# Side-chain requirements of a minibinder for a VOC domain-containing protein

The surface covered by the binder comprises a strand near the target's N-terminus, a loop bearing tryptophan, lysine and histidine, and neighbouring aromatic and acidic side chains. The target is a VOC domain-containing protein from Actinomycetes, and the 71-residue minibinder meets it mainly through its first helix and first strand. All structures and binding effects described here are computed predictions, not experimental measurements.

Target sequence: MPAELTTVVLDCADPAALAAFYAKALGWEVTSTDDDTVQLGGGPVGLGFQRVAGYRGPAWPDAAKHAHFDLRVGDLAGAVEEFLTLGAIKPDFQPGGGDWTVLQDPEGHLFCLAEG

Starting binder sequence: SNMTIAELLEIMGRQLAKLVQAGEEGPMLLTVRVKVDGKIYNLRYELTPKRDGDDISVISELLEKKFIATN

This is the structural model for those sequences.
């Protein structure tokens, strides 16, 4: 049987808090919870948050990357302001030249916003 | 309607290439969860950029398959 992709997984220190951030940011819902994981559904693939002891989030800029989300929004400036209100951080290094904006979630994982 | 692993790897590869064109470097790590015949695994992929003339191509490699649970 071929494998069925269900979830993209983010390692993190606090699965519940990070899942709450993405649930609000994306309008997705929690679909399962156990002691060390939370999962969200409502998009084209599930999003999972897995506790890792001593987890430290990625830096930006950094030569080593973790996969990131590329999100399409209707109003770039408005979406950036909304995500900052939810707890995201906008780093100083912005390679997008105005075409996209790099943000970090509360644990440092990157995601990009672009209008479209 | 469901995204496949191949489709996800292609999307992530394009995103890595975008970063590399902007002056960043790789590699990029991606962790996904899959279900195979009632069993759940985590797969960890490494995506590596490779310059091909003026274009950036991306090679993916499965680094780890870890059993999580039976569903």
């Amino acid at each position: 049987m071929p494998a069925e992709l269900t979830t993209v997984v983010l390692d993190c220190a606090d699965p519940a808090a990070l899942a709450a951030f993405y649930a609000k940011a994306l309008g997705w819902e929690v679909t399962s919870t156990d002691d060390d994981t939370v999962q969200l559904g409502g998009g084209p693939v599930g999003l999972g948050f897995q506790r890792v002891a001593g987890y430290r989030g990625p830096a930006w800029p950094d030569a080593a990357k973790h996969a990131h989300f590329d999100l399409r929004v209707g109003d770039l400036a408005g979406a950036v302001e909304e995500f900052l209100t939810l707890g995201a951080i906008k780093p100083d290094f912005q390679p997008g030249g105005g075409d996209w904006t790099v943000l970090q979630d509360p644990e440092g994982h990157l995601f990009c916003l672009a209008e479209g | 309607s469901n995204m496949t692993i191949a489709e996800l790897l292609e999307i992530m590869g394009r995103q890595l290439a975008k970063l590399v064109q902007a002056g960043e470097e790789g590699p990029m790590l991606l962790t996904v969860r899959v279900k195979v015949d009632g069993k759940i695994y985590n797969l960890r992929y490494e995506l590596t950029p490779k310059r091909d003339g003026d274009d950036i191509s991306v090679i993916s490699e499965l680094l780890e398959k870890k059993f999580i649970a039976t569903n």

Each design is made from the best design so far, initially the starting sequence, and compared with it. All mutations are in the binder.

## 1. T31L

Thr31, in the binder's first strand, pairs its backbone with target Val9 and rests against that residue. Leucine here is expected to reduce affinity. The variant has no reliably modelled binding mode, but losing a β-branched residue may make the paired strand less stable.

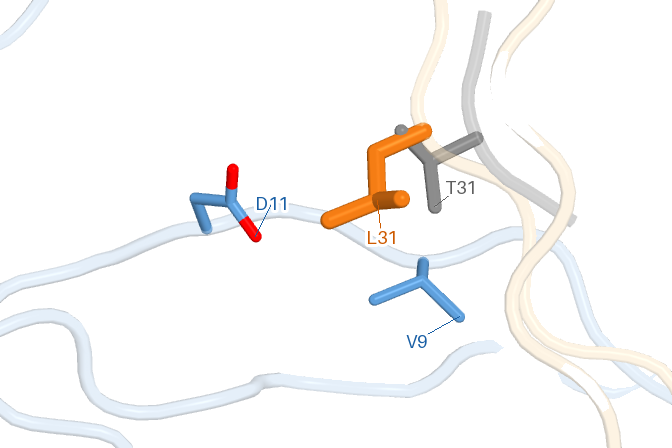
T31L overlaid on the earlier pose, with the old side chain in gray, the new one in orange, and target Val9 and Asp11 in blue. Dashes in these pictures mark polar contacts in a single prediction; some don't hold up in repeat predictions, and the text doesn't count them.

## 2. P27I

Binder Pro27 lies in the loop before the first strand and shares a backbone hydrogen bond with target Lys65. The isoleucine variant is expected to be a weaker binder. Its placement is uncertain; proline's rigidity may help shape this loop.

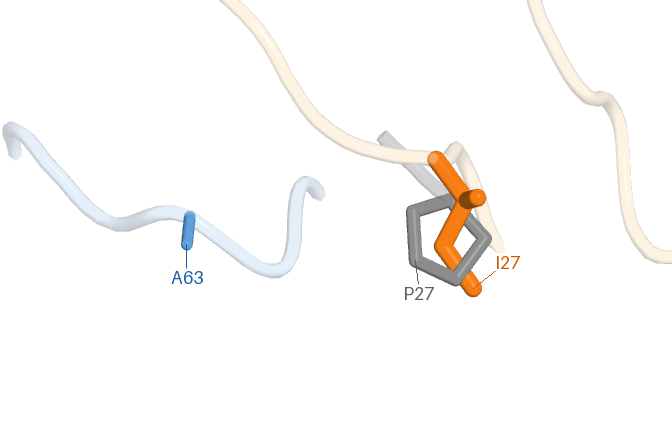
P27I beside target Ala63.

## 3. L29N and R33Y

Both mutations affect the binder's first strand, where Leu29 makes backbone hydrogen bonds with target Lys65 and Ala67, and Arg33 with target Thr6 and Thr7. Together, asparagine and tyrosine are expected to reduce affinity. No dependable complex emerges, and the effect cannot be assigned to either mutation.

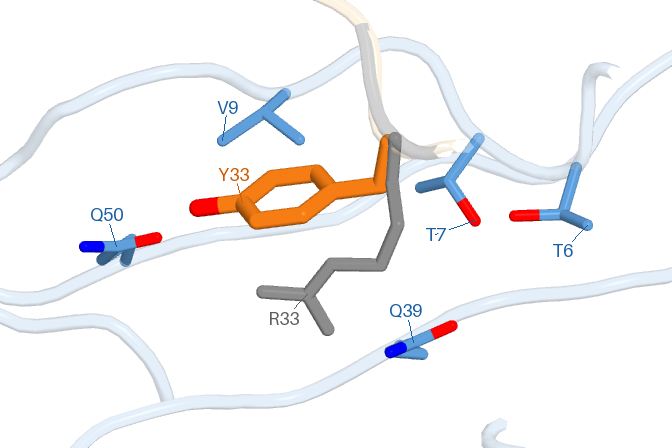
R33Y overlaid on the earlier pose, near target Thr6, Thr7 and Val9.

## 4. L30W

Leu30, in the same binder strand, lies against target Ala67. With tryptophan in its place, the design is expected to be a weaker binder. The new contacts are unresolved, although the bulky indole may be hard to accommodate.

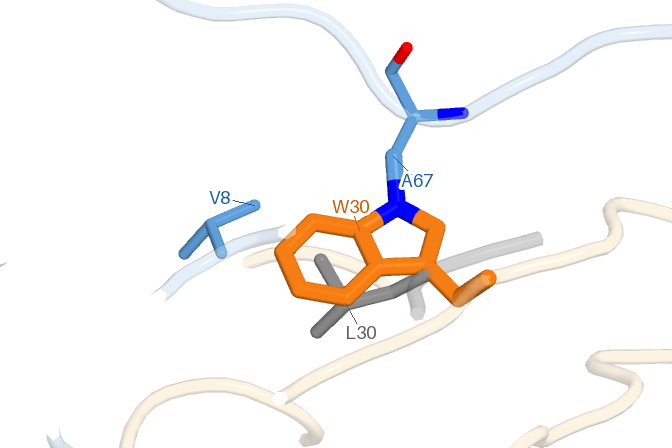
L30W with target Val8 and Ala67.

## 5. K18Y

From the binder's first helix, Lys18 forms a salt bridge with target Asp70 and leans on target Trp100. Mutation to tyrosine is expected to reduce affinity. The ring cannot be placed with confidence, but a neutral residue gives up the charge pairing, a plausible cost.

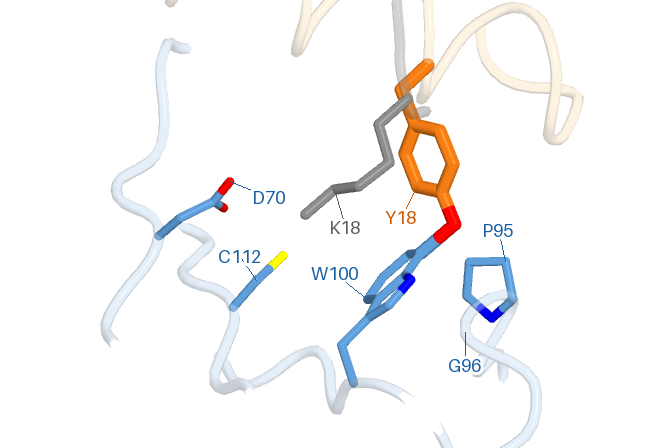
K18Y near target Asp70, Pro95 and Trp100.

## 6. M3E

Met3, in the binder's N-terminal loop, touches target Leu5 and Pro44. The glutamate variant is expected to be a weaker binder. Its bound geometry is unclear, though a carboxylate probably suits these nonpolar neighbours poorly.

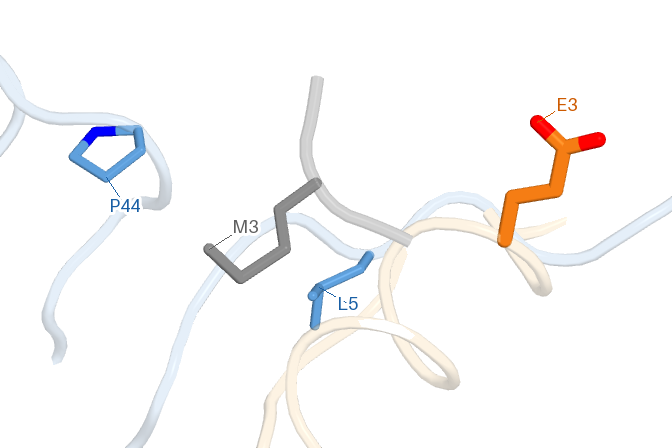
M3E overlaid on the earlier pose, with target Leu5 and Pro44.

## 7. A22L

Ala22 of the binder helix only grazes target Pro95 and Trp100. Enlarging it to leucine is expected to reduce affinity. Space may be limited here, but without a trustworthy complex the contacts do not explain the result.

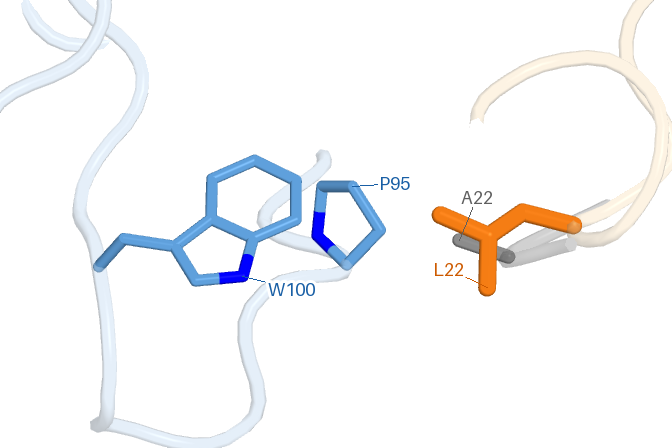
A22L beside target Pro95 and Trp100.

## 8. L30M

Methionine replaces binder Leu30, the strand residue that contacts target Ala67. This design is expected to be a weaker binder, and its position on the target is unsettled. Since both flexible methionine and bulky tryptophan fare worse, the site may prefer leucine's compact, branched shape.

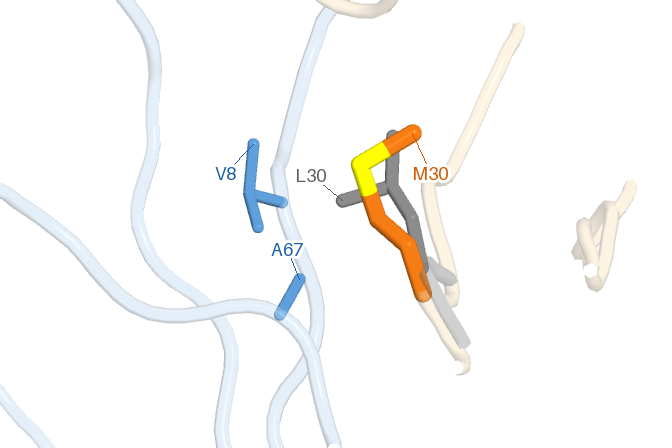
L30M with target Val8 and Ala67.

## 9. I5G

Ile5, early in the binder helix, sits against target Leu5. Glycine is expected to reduce affinity. No reliable arrangement is obtained; removing the side chain could both sacrifice a nonpolar contact and loosen the helix.

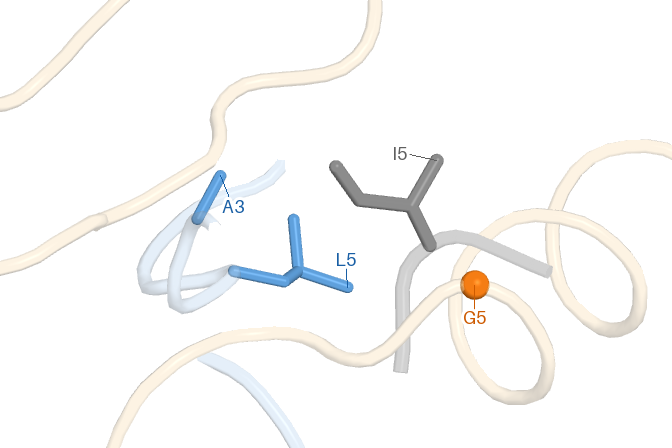
I5G overlaid on the earlier pose, near target Ala3 and Leu5.

## 10. E24Y

Binder Glu24, in the loop after the helix, contacts target Trp60, Lys65 and Phe93 and forms a salt bridge with that lysine. Tyrosine is expected to enhance affinity greatly, and E24Y is carried forward.

Tyr24 lies against target Trp60, Pro61, Ala63 and Lys65. Elsewhere, binder Met12 gains contact with target Phe69, and binder Ala22 with target Pro95, while binder Glu25 and Pro27 lose their backbone hydrogen bonds to target Lys65. Fitting an aromatic ring against this loop, together with closer helix packing, appears to outweigh the lost polar interactions.

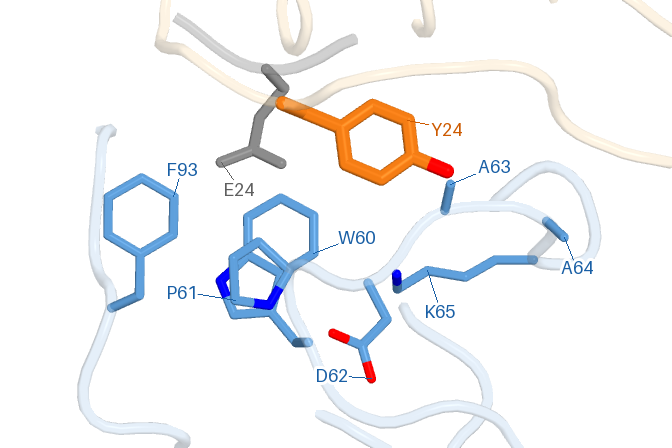
E24Y among target Trp60, Pro61, Ala63, Lys65 and Phe93.

## 11. Q15I

Gln15, in the binder helix, rests on target His68 and Asp70. The isoleucine variant is expected to be a much weaker binder than the best design so far. Its contacts cannot be established, but a nonpolar, β-branched residue may suit neither these polar partners nor the helix.

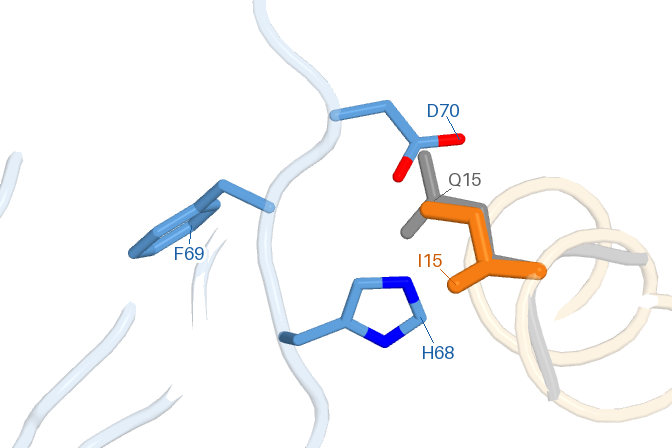
Q15I overlaid on the earlier pose, with target His68, Phe69 and Asp70.

## 12. T4Y and E25I

Two binder loop residues change: Thr4, which brushes target Leu5, and Glu25, which now has no persistent target contact. Introducing tyrosine and isoleucine is expected to reduce affinity sharply. The complex is poorly defined, and the sparse original contacts explain neither the loss nor which mutation causes it.

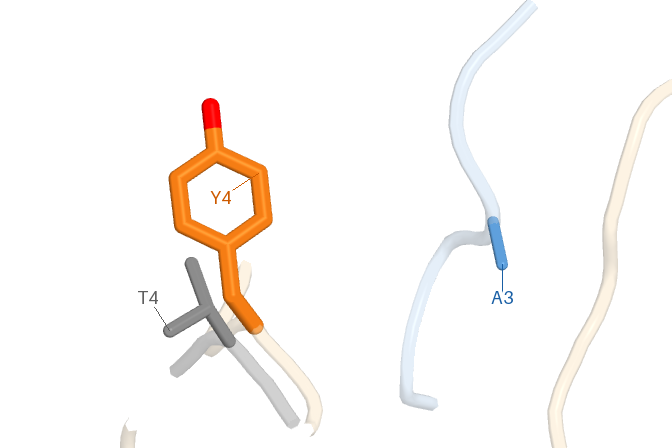
T4Y overlaid on the earlier pose, near target Ala3.

## 13. Q15N

Asparagine shortens binder Gln15 by one methylene group, retaining an amide next to target His68 and Asp70. The design is expected to be a stronger binder, so Q15N joins E24Y in the best design so far.

Asn15 keeps both contacts and adds a hydrogen bond to the backbone of target His68. The shorter side chain probably holds its amide at a suitable distance for this bond, with less flexibility to lose on binding.

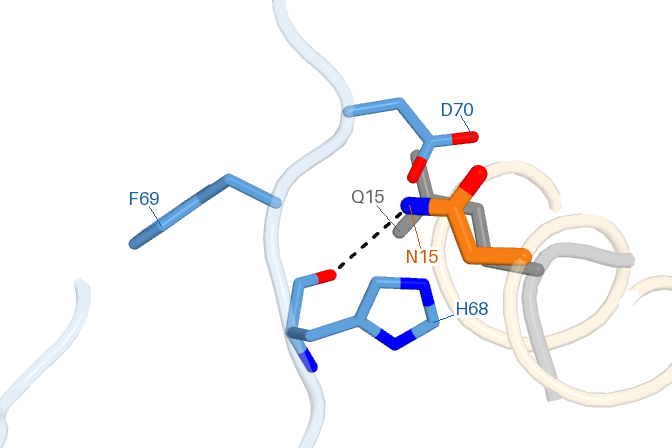
Q15N with target His68, Phe69 and Asp70.

## 14. N15R and Y24F

Arginine replaces binder Asn15, which hydrogen-bonds to target His68 and touches target Asp70. Phenylalanine replaces binder Tyr24, which at this stage contacts target Trp60 and Ala63. The combination is expected to reduce affinity greatly.

Arg15 forms a salt bridge with target Asp70 but lacks the hydrogen bond, and Phe24 meets target Trp60 and Lys65. Binder Lys18 loses its own bridge to that aspartate, while binder Leu8 and Met12 part from target Val8 and Phe69, respectively. Arginine may compete with the lysine and displace the helix, although the missing tyrosine hydroxyl could also matter.

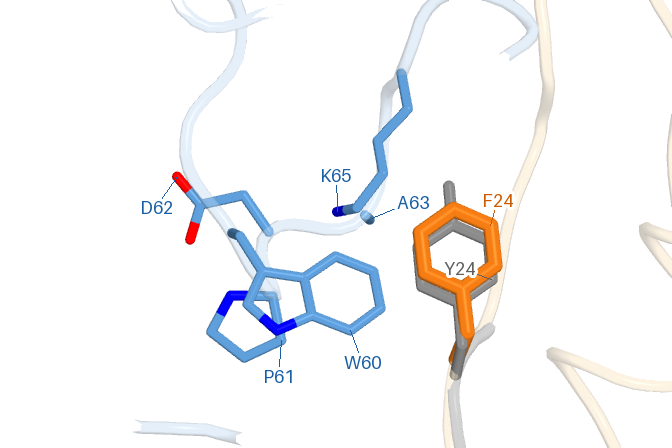
Y24F near target Trp60, Ala63 and Lys65.

## 15. M12G and R44N

Met12 of the binder helix contacts target Ala67 and Phe69, while Arg44 of the binder's second strand forms a salt bridge with target Asp11. With glycine and asparagine at these positions, the design is expected to be a far weaker binder. It has no convincing modelled placement. Lost packing, a looser helix and lost charge pairing are all plausible causes that cannot be separated here.

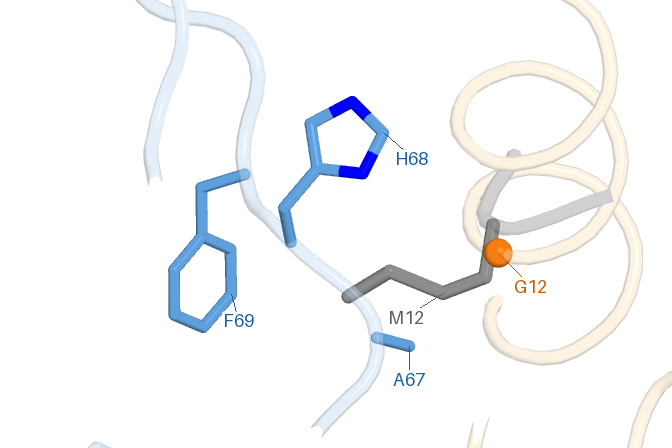
M12G overlaid on the earlier pose, with target Ala67, His68 and Phe69.

## 16. L8I and L47A

Binder Leu8 reaches from the helix to target Leu5 and Val8, whereas binder Leu47, in the second strand, makes marginal contact with target Ala67. Changing them to isoleucine and alanine is expected to reduce affinity substantially. The resulting interface is uncertain. Altered branching could disturb the helix contact, or the smaller alanine could weaken the binder's own fold.

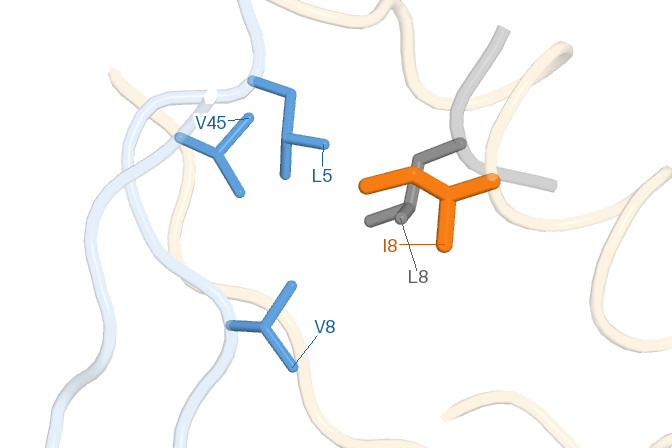
L8I near target Leu5, Val8 and Val45.

## 17. V34F

Val34, in the binder's first strand, lies against target Ala3 and Glu4. The phenylalanine variant is expected to be a much weaker binder. Its contacts remain undetermined, but a large ring may crowd the closely paired strands.

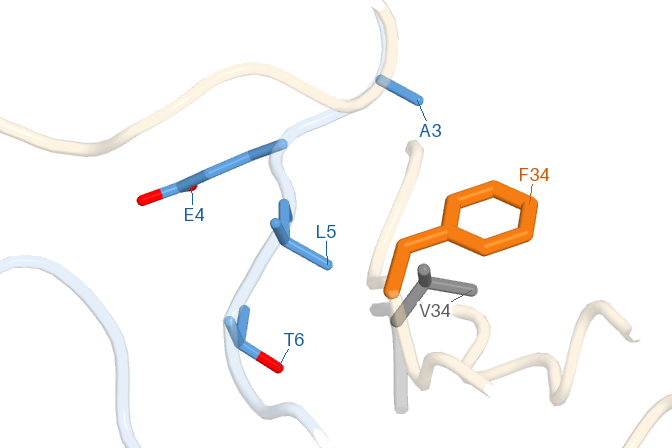
V34F alongside target Ala3, Glu4, Leu5 and Thr6.

## 18. N15Y

Tyrosine takes the place of binder Asn15, which touches target Asp70 and bonds to the backbone of target His68. The mutation is expected to reduce affinity greatly, and it yields no dependable structure of the complex. Taken with the other variants at this position, the result suggests a preference for a small amide.

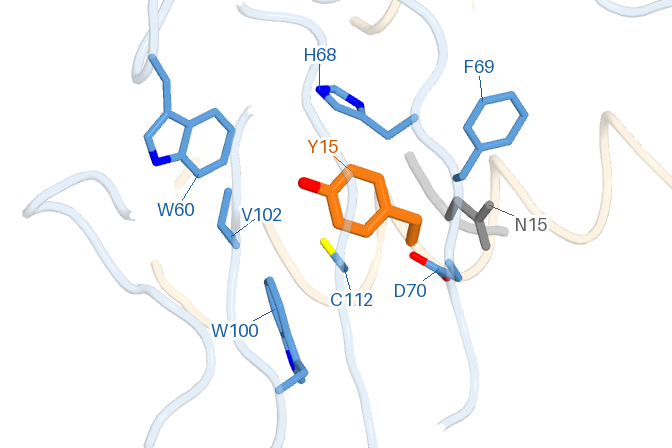
N15Y among target Trp60, His68, Asp70 and Trp100.

## 19. V32I and R33L

In the binder's first strand, Val32 now touches target Leu5, and Arg33 makes backbone hydrogen bonds with target Thr6 and Thr7 while resting on the latter. Isoleucine and leucine together are expected to enhance affinity, and both are retained.

Ile32 reaches target Val8 as well as Leu5. Leu33 preserves the arginine's interactions and adds contact with target Val9, although binder Ala22 loses contact with target Trp100. Broader nonpolar packing along the target strand probably explains the gain, but neither mutation can be credited alone.

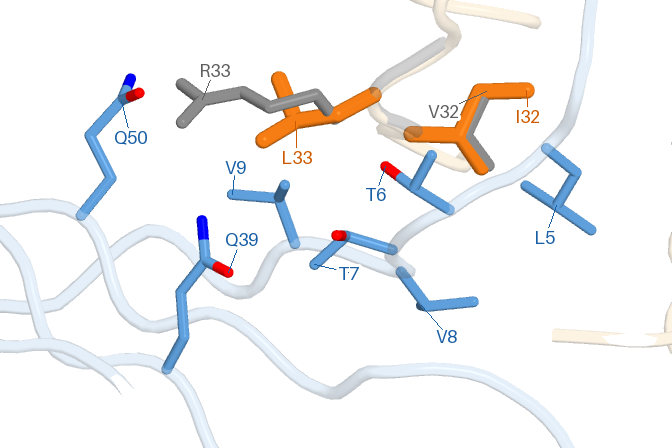
V32I and R33L with target Leu5, Thr6, Thr7, Val8 and Val9.

## The resulting design and the target's preferences

The best design overall is design 19, which carries Q15N, E24Y, V32I and R33L. It is expected to be a much stronger binder than the starting design, and its interface is modelled with confidence.

Final binder sequence: SNMTIAELLEIMGRNLAKLVQAGYEGPMLLTILVKVDGKIYNLRYELTPKRDGDDISVISELLEKKFIATN

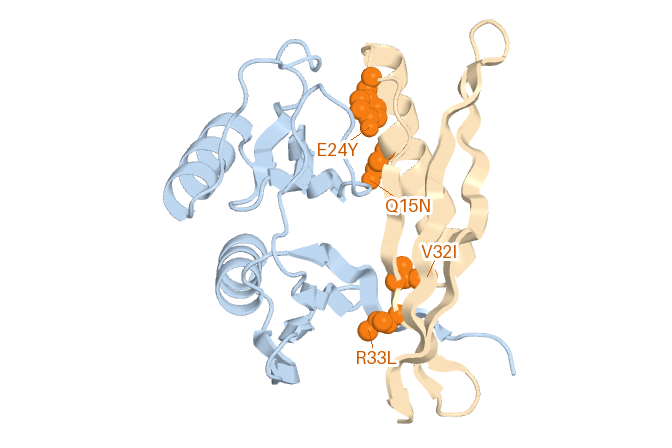
The whole final complex, with the target in pale blue, the binder in pale orange and the side chains that differ from the start as orange spheres.

The predictions favor a binder strand whose backbone, at positions 29, 31, 33 and 35, pairs with the target's N-terminal strand and with target Lys65 and Ala67. Moderately sized, branched side chains suit this binder strand: Leu30, Thr31, Val34 and the combination of Ile32 with Leu33.

On the binder helix, the favored pattern places nonpolar Leu8 and Met12 against target Leu5, Val8, Ala67 and Phe69. A short amide at position 15 reaches the backbone of target His68, and lysine at 18 pairs with target Asp70. In the following loop, tyrosine at 24 gives the largest predicted gain; in the final complex it lies against target Trp60 and Ala63 and hydrogen-bonds to the backbone of target Ala64. Binder Met3 covers target Leu5 and Pro44, and binder Arg44 pairs with target Asp11, although positions 8, 12 and 44 are tested only in double mutants.

The predictions disfavor aromatic bulk at binder positions 15, 18, 30 and 34, isoleucine at 15 or 27, leucine at 22 or 31, methionine at 30, a negative charge at 3, and glycine in place of the helix's nonpolar contacts.